# Mutating a minibinder against a bacterial flavin reductase

Our target is a bacterial flavin reductase: MMNEQAKKQALRMIPYGLYVLTARSEDRGEPGVNAALVSWVSQASFDPPRIVVALGNETGIWHRVRKAGNFVLNVLGSGQKEIATAFFRGVGEAGETLAGYHYHNGVVGAPILDDAPAYLECRVVESLNAGDHTLFLAEVVEAGVQHDLPPLRLEETAWHYGG

We start from this 81-residue helical minibinder: SYEFTPEEEELVERVARRLARAYREKTPEGGQQEDELAELMLALLPPTEESAEQVAELDEMFEEGADVDVILDRFIEIANQ

Co-folded model of the target and the binder:
Amino acid sequence: MMNEQAKKQALRMIPYGLYVLTARSEDRGEPGVNAALVSWVSQASFDPPRIVVALGNETGIWHRVRKAGNFVLNVLGSGQKEIATAFFRGVGEAGETLAGYHYHNGVVGAPILDDAPAYLECRVVESLNAGDHTLFLAEVVEAGVQHDLPPLRLEETAWHYGG
Amino acid sequence: SYEFTPEEEELVERVARRLARAYREKTPEGGQQEDELAELMLALLPPTEESAEQVAELDEMFEEGADVDVILDRFIEIANQ
Repeated sequence: MMNEQAKKQALRMIPYGLYVLTARSEDRGEPGVNAALVSWVSQASFDPPRIVVALGNETGIWHRVRKAGNFVLNVLGSGQKEIATAFFRGVGEAGETLAGYHYHNGVVGAPILDDAPAYLECRVVESLNAGDHTLFLAEVVEAGVQHDLPPLRLEETAWHYGG
Repeated sequence: SYEFTPEEEELVERVARRLARAYREKTPEGGQQEDELAELMLALLPPTEESAEQVAELDEMFEEGADVDVILDRFIEIANQ
């Protein structure tokens, strides 16, 4: 039998960054954006350049990515924890901001946060149901570096929490 | 540095999961599943005696029937201290 405490502790040792993932599409005739704080991201290929992202099934962002076939991954930088917490909510546009943060649209049409030190514009190549999440394999079609900040890692913000 | 006691760890985890569940139920357009949101909330909570005490107060807000958005705003405030 698997030790539940050891499983929980071991899974929490996997290091992750923190990202704001955005997608824009029409959903049942209503145009819209979802933006979500995510951490389950990895590079998956050098050539072509690809990443994999896990998104929770039936979430707003999951629906928008499936419909759009593309998204932007906004890399958060060290010292930007306040941006991360602002995206605990599912957010749409409010004027010219997402959760109070300014953005511009990328070539794929999804928001690039102006404050993000880096971003990847991605097109979905395929997806795989992993259980309660879907893995989206996506090709990077445009990328940028906007600010000179090291990435915000979950370990930098993570605190000791129980097993 | 401060380490949560086992009782504090259990409390902060329980409250974060309660809040994540309540928010997910209220906001079907949410960006994360319940468990993912709870883990992100825990990861962003400072490991201090003060934060554990403040998070314990969120239970009282739930019991008093406060709006989930108000409770989440308070959690965000605690996380960003």

Let's look at the site. The target's Phe88 and Thr85 offer a surface for hydrophobic side chains from binder helices 2 and 4. Next door, the target's Arg89 pairs with binder Asp69 and Asp73. A binder loop reaches the target's Gly56 and His133, while helix 1 forms salt bridges with the target's Lys8 and Arg12.

Every structure and outcome here is a computational prediction, with no assay behind it. Each trial mutates the baseline, meaning the best design so far.

## Trial 1: F4W and P47K

With F4W and P47K together, predicted affinity rises. Binder position 4, in the opening loop, makes no lasting target contact as either Phe or Trp. In the loop after helix 2, Pro47 only grazes the target's His160, whereas the longer Lys47 lies against the target's Tyr161. That contact may help, but we cannot divide the credit between the mutations. Both enter the baseline.

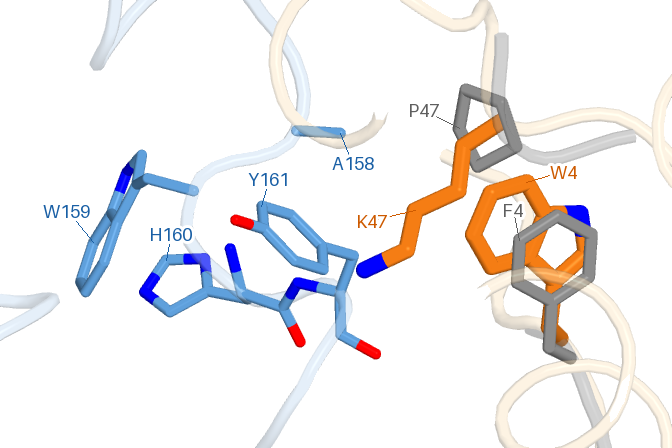
P47K and F4W, with old side chains gray, new ones orange, and target residues including His160 and Tyr161 blue. The close-ups each come from a single predicted structure, whose polar contacts are dashed; a bond that most other predictions lack is treated as absent in the text.

## Trial 2: V12A

V12A makes predicted affinity fall sharply. Neither Val nor Ala at this helix 1 position holds a target contact, yet elsewhere binder Ala43 leaves the target's Leu154, and binder Leu44 leaves the target's Thr85. Perhaps the larger valine supports the binder's own fold. We keep Val12.

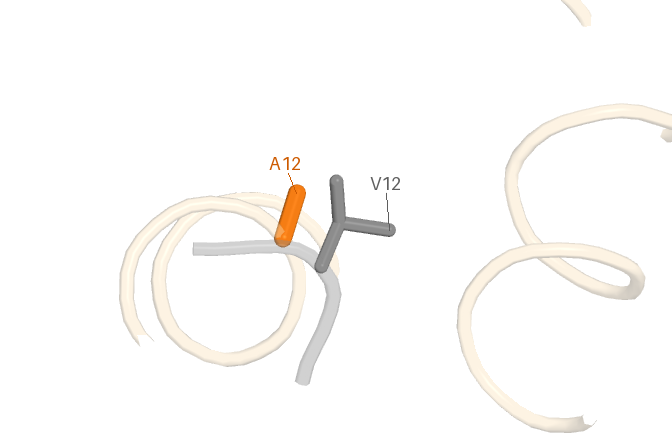
V12A, with no target residue near enough to draw.

## Trial 3: L37Q

Predicted affinity rises with L37Q. In binder helix 2, Leu37 simply rests against the target's Phe88. Gln37 preserves that packing and adds a hydrogen bond to the same residue's backbone, something leucine's side chain cannot do. This plausibly outweighs the loss of some contacts from binder Gly30 and Gln33. Gln37 is carried forward.

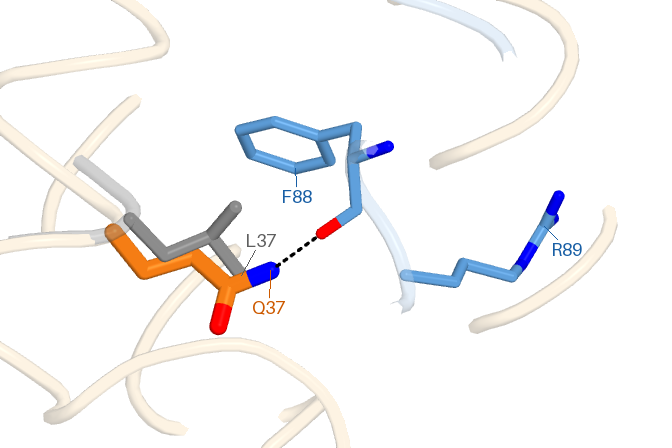
L37Q beside the target's Phe88 and Arg89.

## Trial 4: D59E

D59E leaves predicted affinity essentially level. Both side chains are acidic, and neither engages the target from this spot in binder helix 3. Around the target's Phe88, binder Ile76 gains contact while Gln37 and Leu72 lose it, with no clear net effect. The baseline stands.

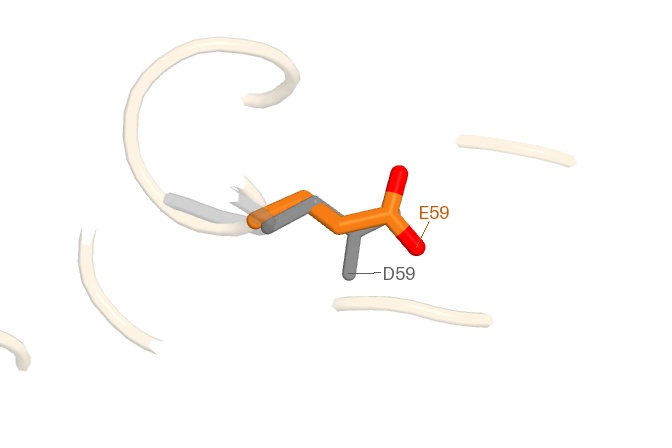
D59E, with no target residue in drawing range.

## Trial 5: V12A

We try V12A on the current baseline, and predicted affinity again falls steeply. Position 12 still has no steady target partner. Binder Gln37 and Leu72 lose their packing on the target's Phe88, but that also happens harmlessly with D59E, so the contacts don't explain the drop. Val12 stays.

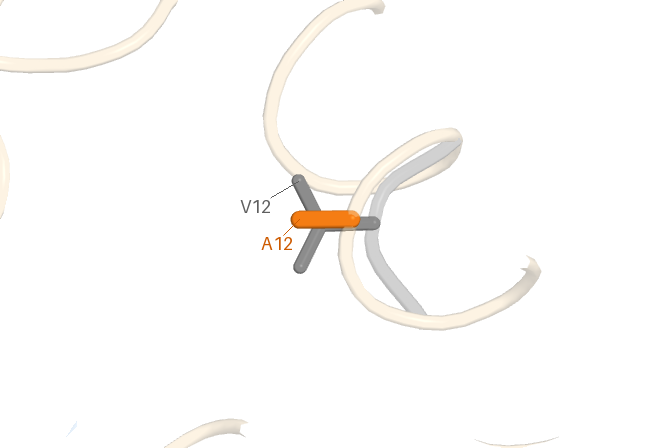
V12A in the binder, with no target residue close enough to show.

## Trial 6: E39R

E39R reverses a charge in binder helix 2, and predicted affinity rises. Glu39 lies against the target's Tyr161 and Gly162, hydrogen bonding to the latter's backbone. Arg39 takes different partners on the target: it packs against Tyr16 and Glu156, hydrogen bonds to Ser39, and forms a salt bridge with Glu156.

Arginine's long stem and positive, hydrogen-donating tip appear well matched to this mixed aromatic and acidic patch. Binder Leu44 also gains contact with the target's Leu18. Arg39 joins the baseline.

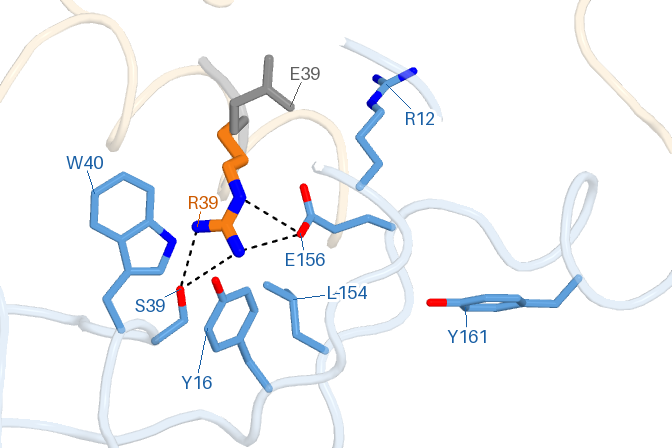
E39R among target residues including Tyr16, Ser39, Glu156 and Tyr161.

## Trial 7: L44F

With L44F, predicted affinity falls a long way. Binder Leu44, in helix 2, nestles among the target's Leu18, Lys81, Thr85 and Phe88, with a backbone hydrogen bond to Lys81. The Phe44 variant has no reliable pose, so we cannot read its contacts. A rigid ring may suit this space less well than a branched chain. We retain leucine.

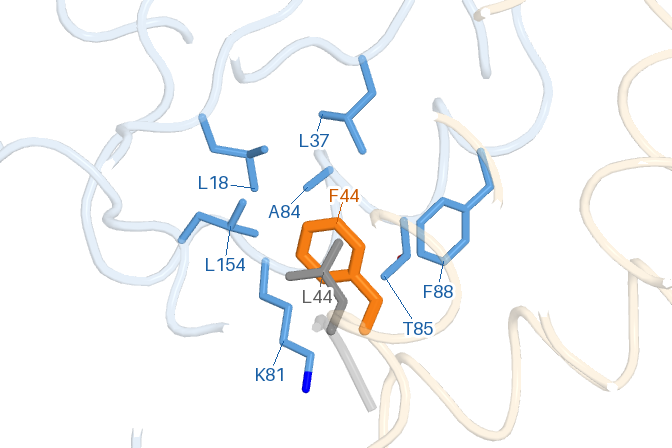
L44F laid onto the earlier design's pose, near the target's Leu18, Lys81, Thr85 and Phe88.

## Trial 8: L72E

L72E brings a large fall in predicted affinity. From helix 4, binder Leu72 packs against the target's Arg89. You might expect glutamate to pair with that arginine, but no dependable pose emerges. Binder Asp69 and Asp73 already supply negative charge there, so a further acid may crowd like charges while sacrificing hydrophobic packing. Leu72 remains.

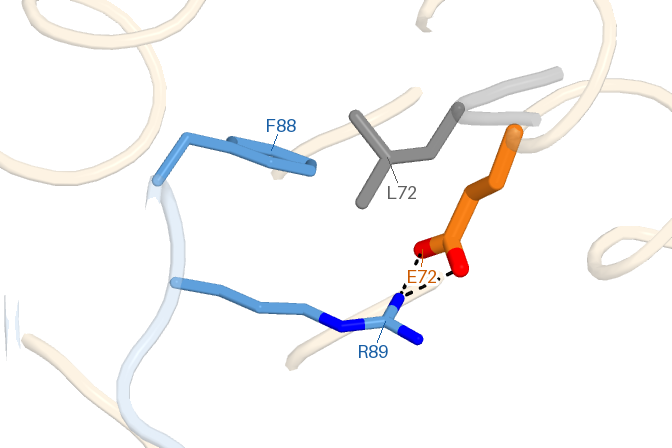
L72E next to the target's Phe88 and Arg89.

## Trial 9: L44F and L72E

Combine L44F with L72E, and predicted affinity falls far below the baseline. The mutations replace the leucine in the target's Leu18–Phe88 hollow and the one against its Arg89. The binder again cannot be placed with confidence, so neither mutation rescues the other. We adopt neither.

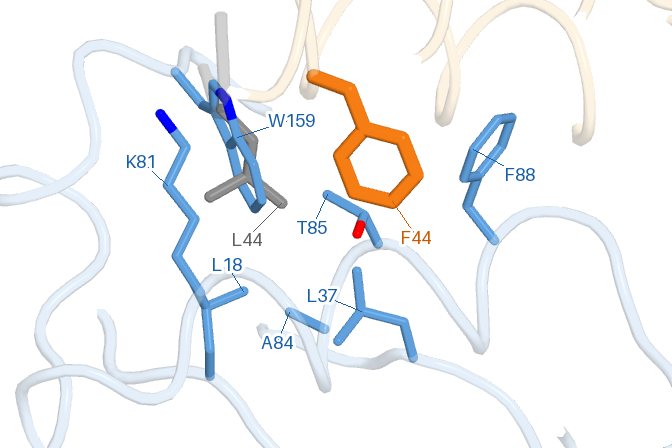
L44F with surrounding target residues including Leu18, Thr85 and Phe88.

## Trial 10: E29K

Predicted affinity falls heavily with E29K. In the binder loop, Glu29 sits near the target's like-charged Asp27, but forms a salt bridge with its Arg28 and a backbone hydrogen bond to its Asn34. Lys29 packs against Asp27 and Arg28, now putting positive charge beside the arginine.

The pose moves, and helix 1 loses its salt bridges to the target's Lys8 and Arg12. Relieving one repulsion seems a poor trade for creating another and losing an ion pair. We keep Glu29.

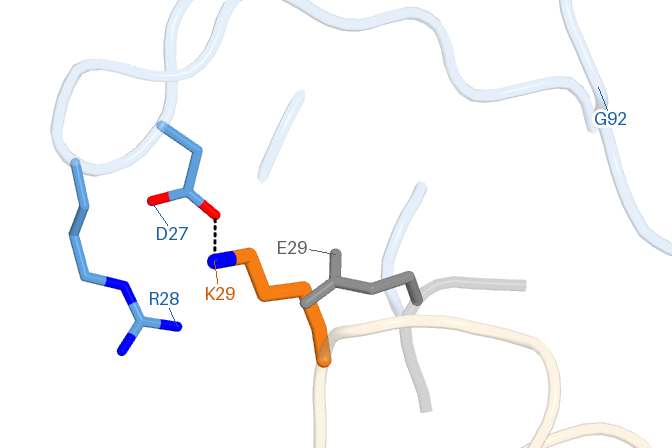
E29K near the target's Asp27, Arg28 and Gly92.

## Trial 11: L40F

L40F sends predicted affinity down sharply. Binder Leu40, in helix 2, fits against the target's Leu37 and Leu154, while the Phe40 variant yields no trustworthy pose. Both side chains are hydrophobic, so size or shape is the likely difficulty. The baseline is unchanged.

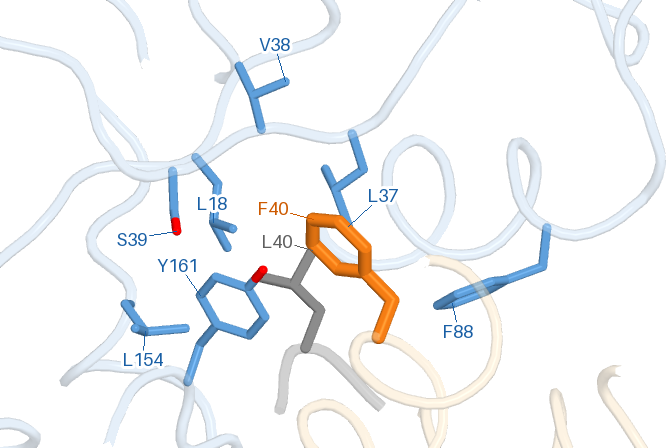
L40F amid target residues including Leu37, Phe88 and Leu154.

## Trial 12: E3S and R39Y

For E3S with R39Y, predicted affinity falls. Binder loop position 3 has no lasting target contact before or after. Tyr39 packs on the target's Arg12 and Leu154, giving up arginine's contacts with the target's Tyr16, Ser39 and Glu156. A neutral ring cannot replace the salt bridge, which probably matters, though E3S is not tested alone. We take neither forward.

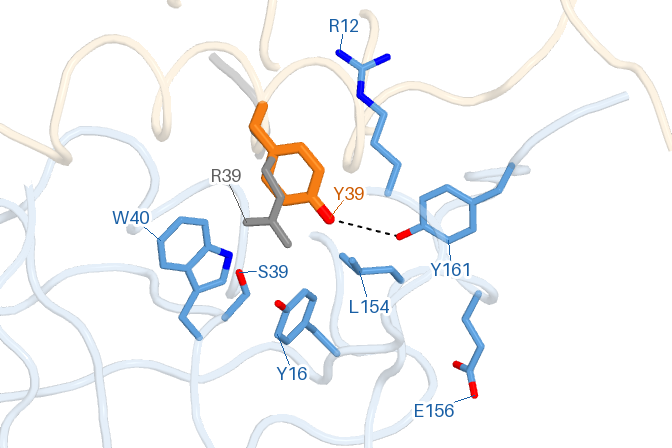
R39Y near target residues including Arg12, Tyr16, Leu154 and Glu156.

## Trial 13: R39E and L44F

R39E and L44F together produce a steep fall in predicted affinity. Binder Glu39 forms a salt bridge with the target's Arg12, abandoning the Glu156 patch. This time Phe44 does find a place, touching the target's Leu18, Leu37, Lys81, Ala84, Thr85, Phe88 and Thr157, though without leucine's backbone hydrogen bond to Lys81.

So the ring can be accommodated, but broad contact doesn't guarantee a better design. Each residue has also lost out in a single-mutation comparison, so both may contribute. The baseline holds.

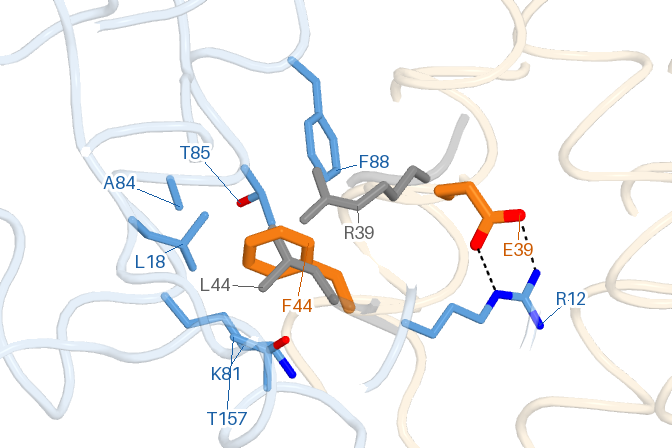
L44F and R39E with target residues including Arg12, Leu18, Lys81 and Phe88.

## Trial 14: G30I and E36Y

Predicted affinity falls markedly with G30I and E36Y. In the binder loop, Gly30 makes a backbone-to-backbone hydrogen bond with the target's Gly90, and in helix 2, Glu36 hydrogen bonds to the target's Ser39. The variant has no convincing pose. Isoleucine could restrict the loop, or tyrosine could be too bulky, but we cannot separate the two. Both are dropped.

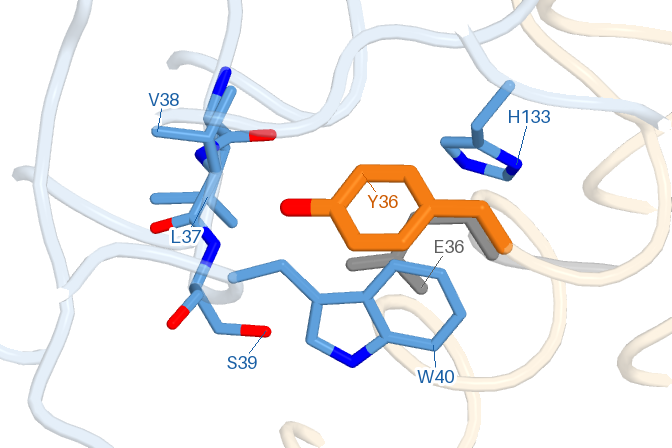
E36Y laid onto the earlier design's pose, near target residues including Ser39, Trp40 and His133.

## Trial 15: Q33S

Q33S makes predicted affinity fall substantially. Gln33 reaches from the binder loop to the target's Gly56 and His133, whereas Ser33 holds no steady contact. The pose shifts, and binder Glu13 and Glu29 lose their links to the target's Lys8 and Asn34, respectively. Serine is polar too, but apparently too short to anchor the loop. Gln33 stays.

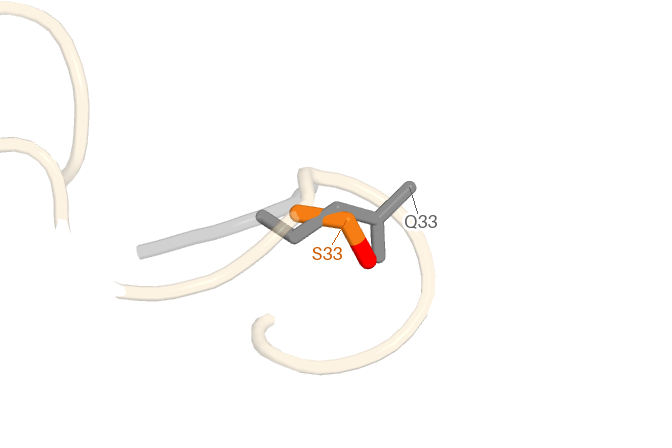
Q33S with the old binder laid onto the new pose, and no target residue near enough to draw.

## Trial 16: R39V and L45Y

With R39V and L45Y, we see a large fall in predicted affinity. Binder Val39 keeps none of arginine's contacts with the target's Tyr16, Ser39 and Glu156. In the loop after helix 2, Leu45 only brushes the target's Lys81, and Tyr45 finds no lasting partner. The binder shifts and loses its helix 1 salt bridges. Losing arginine's reach and charge is a plausible cause, although L45Y may share responsibility. Neither is kept.

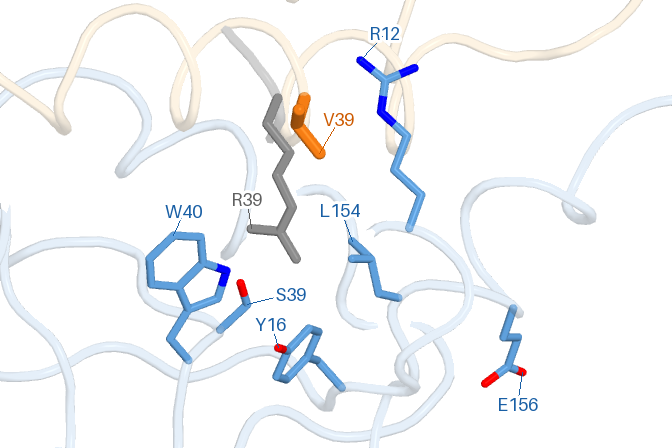
R39V facing target residues including Tyr16, Ser39 and Glu156.

## The best design and what this target wants

The best design comes from trial 6 and carries F4W, L37Q, E39R and P47K: SYEWTPEEEELVERVARRLARAYREKTPEGGQQEDEQARLMLALLPKTEESAEQVAELDEMFEEGADVDVILDRFIEIANQ

Its predicted affinity is far above that of the starting design, and its interface is modelled with confidence.

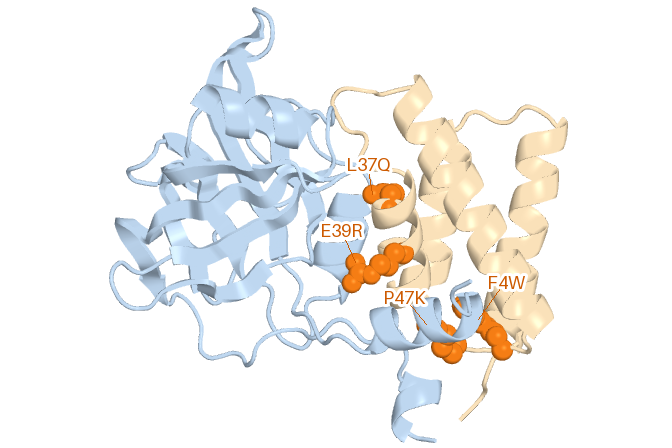
The final complex, with the target pale blue, the binder pale orange, and side chains that differ from the start as orange spheres.

The predictions favor a hydrophobic center with carefully chosen shapes. Binder Leu40 meets the target's Leu37 and Leu154, and binder Leu44 sits among its Leu18, Lys81, Thr85 and Phe88. Binder Met41, Phe75 and Ile76 also cover Phe88, though they are not varied here. Against the target's Arg89, the preferred arrangement is a hydrophobic Leu72 flanked by acidic Asp69 and Asp73.

Around that center, the predictions favor polar side chains with enough reach: Gln37 for the backbone of the target's Phe88, Arg39 for its Ser39 and Glu156, Gln33 for its Gly56 and His133, and Glu29 for its Arg28. Binder Lys47, which ends up against the target's Trp159, is supported only in combination with Trp4.

Finally, the predictions argue against phenylalanine at binder positions 40 and 44, glutamate at 72, lysine at 29, serine at 33, and giving up Arg39. They also favor keeping Val12 over alanine, even though it makes no steady contact with the target.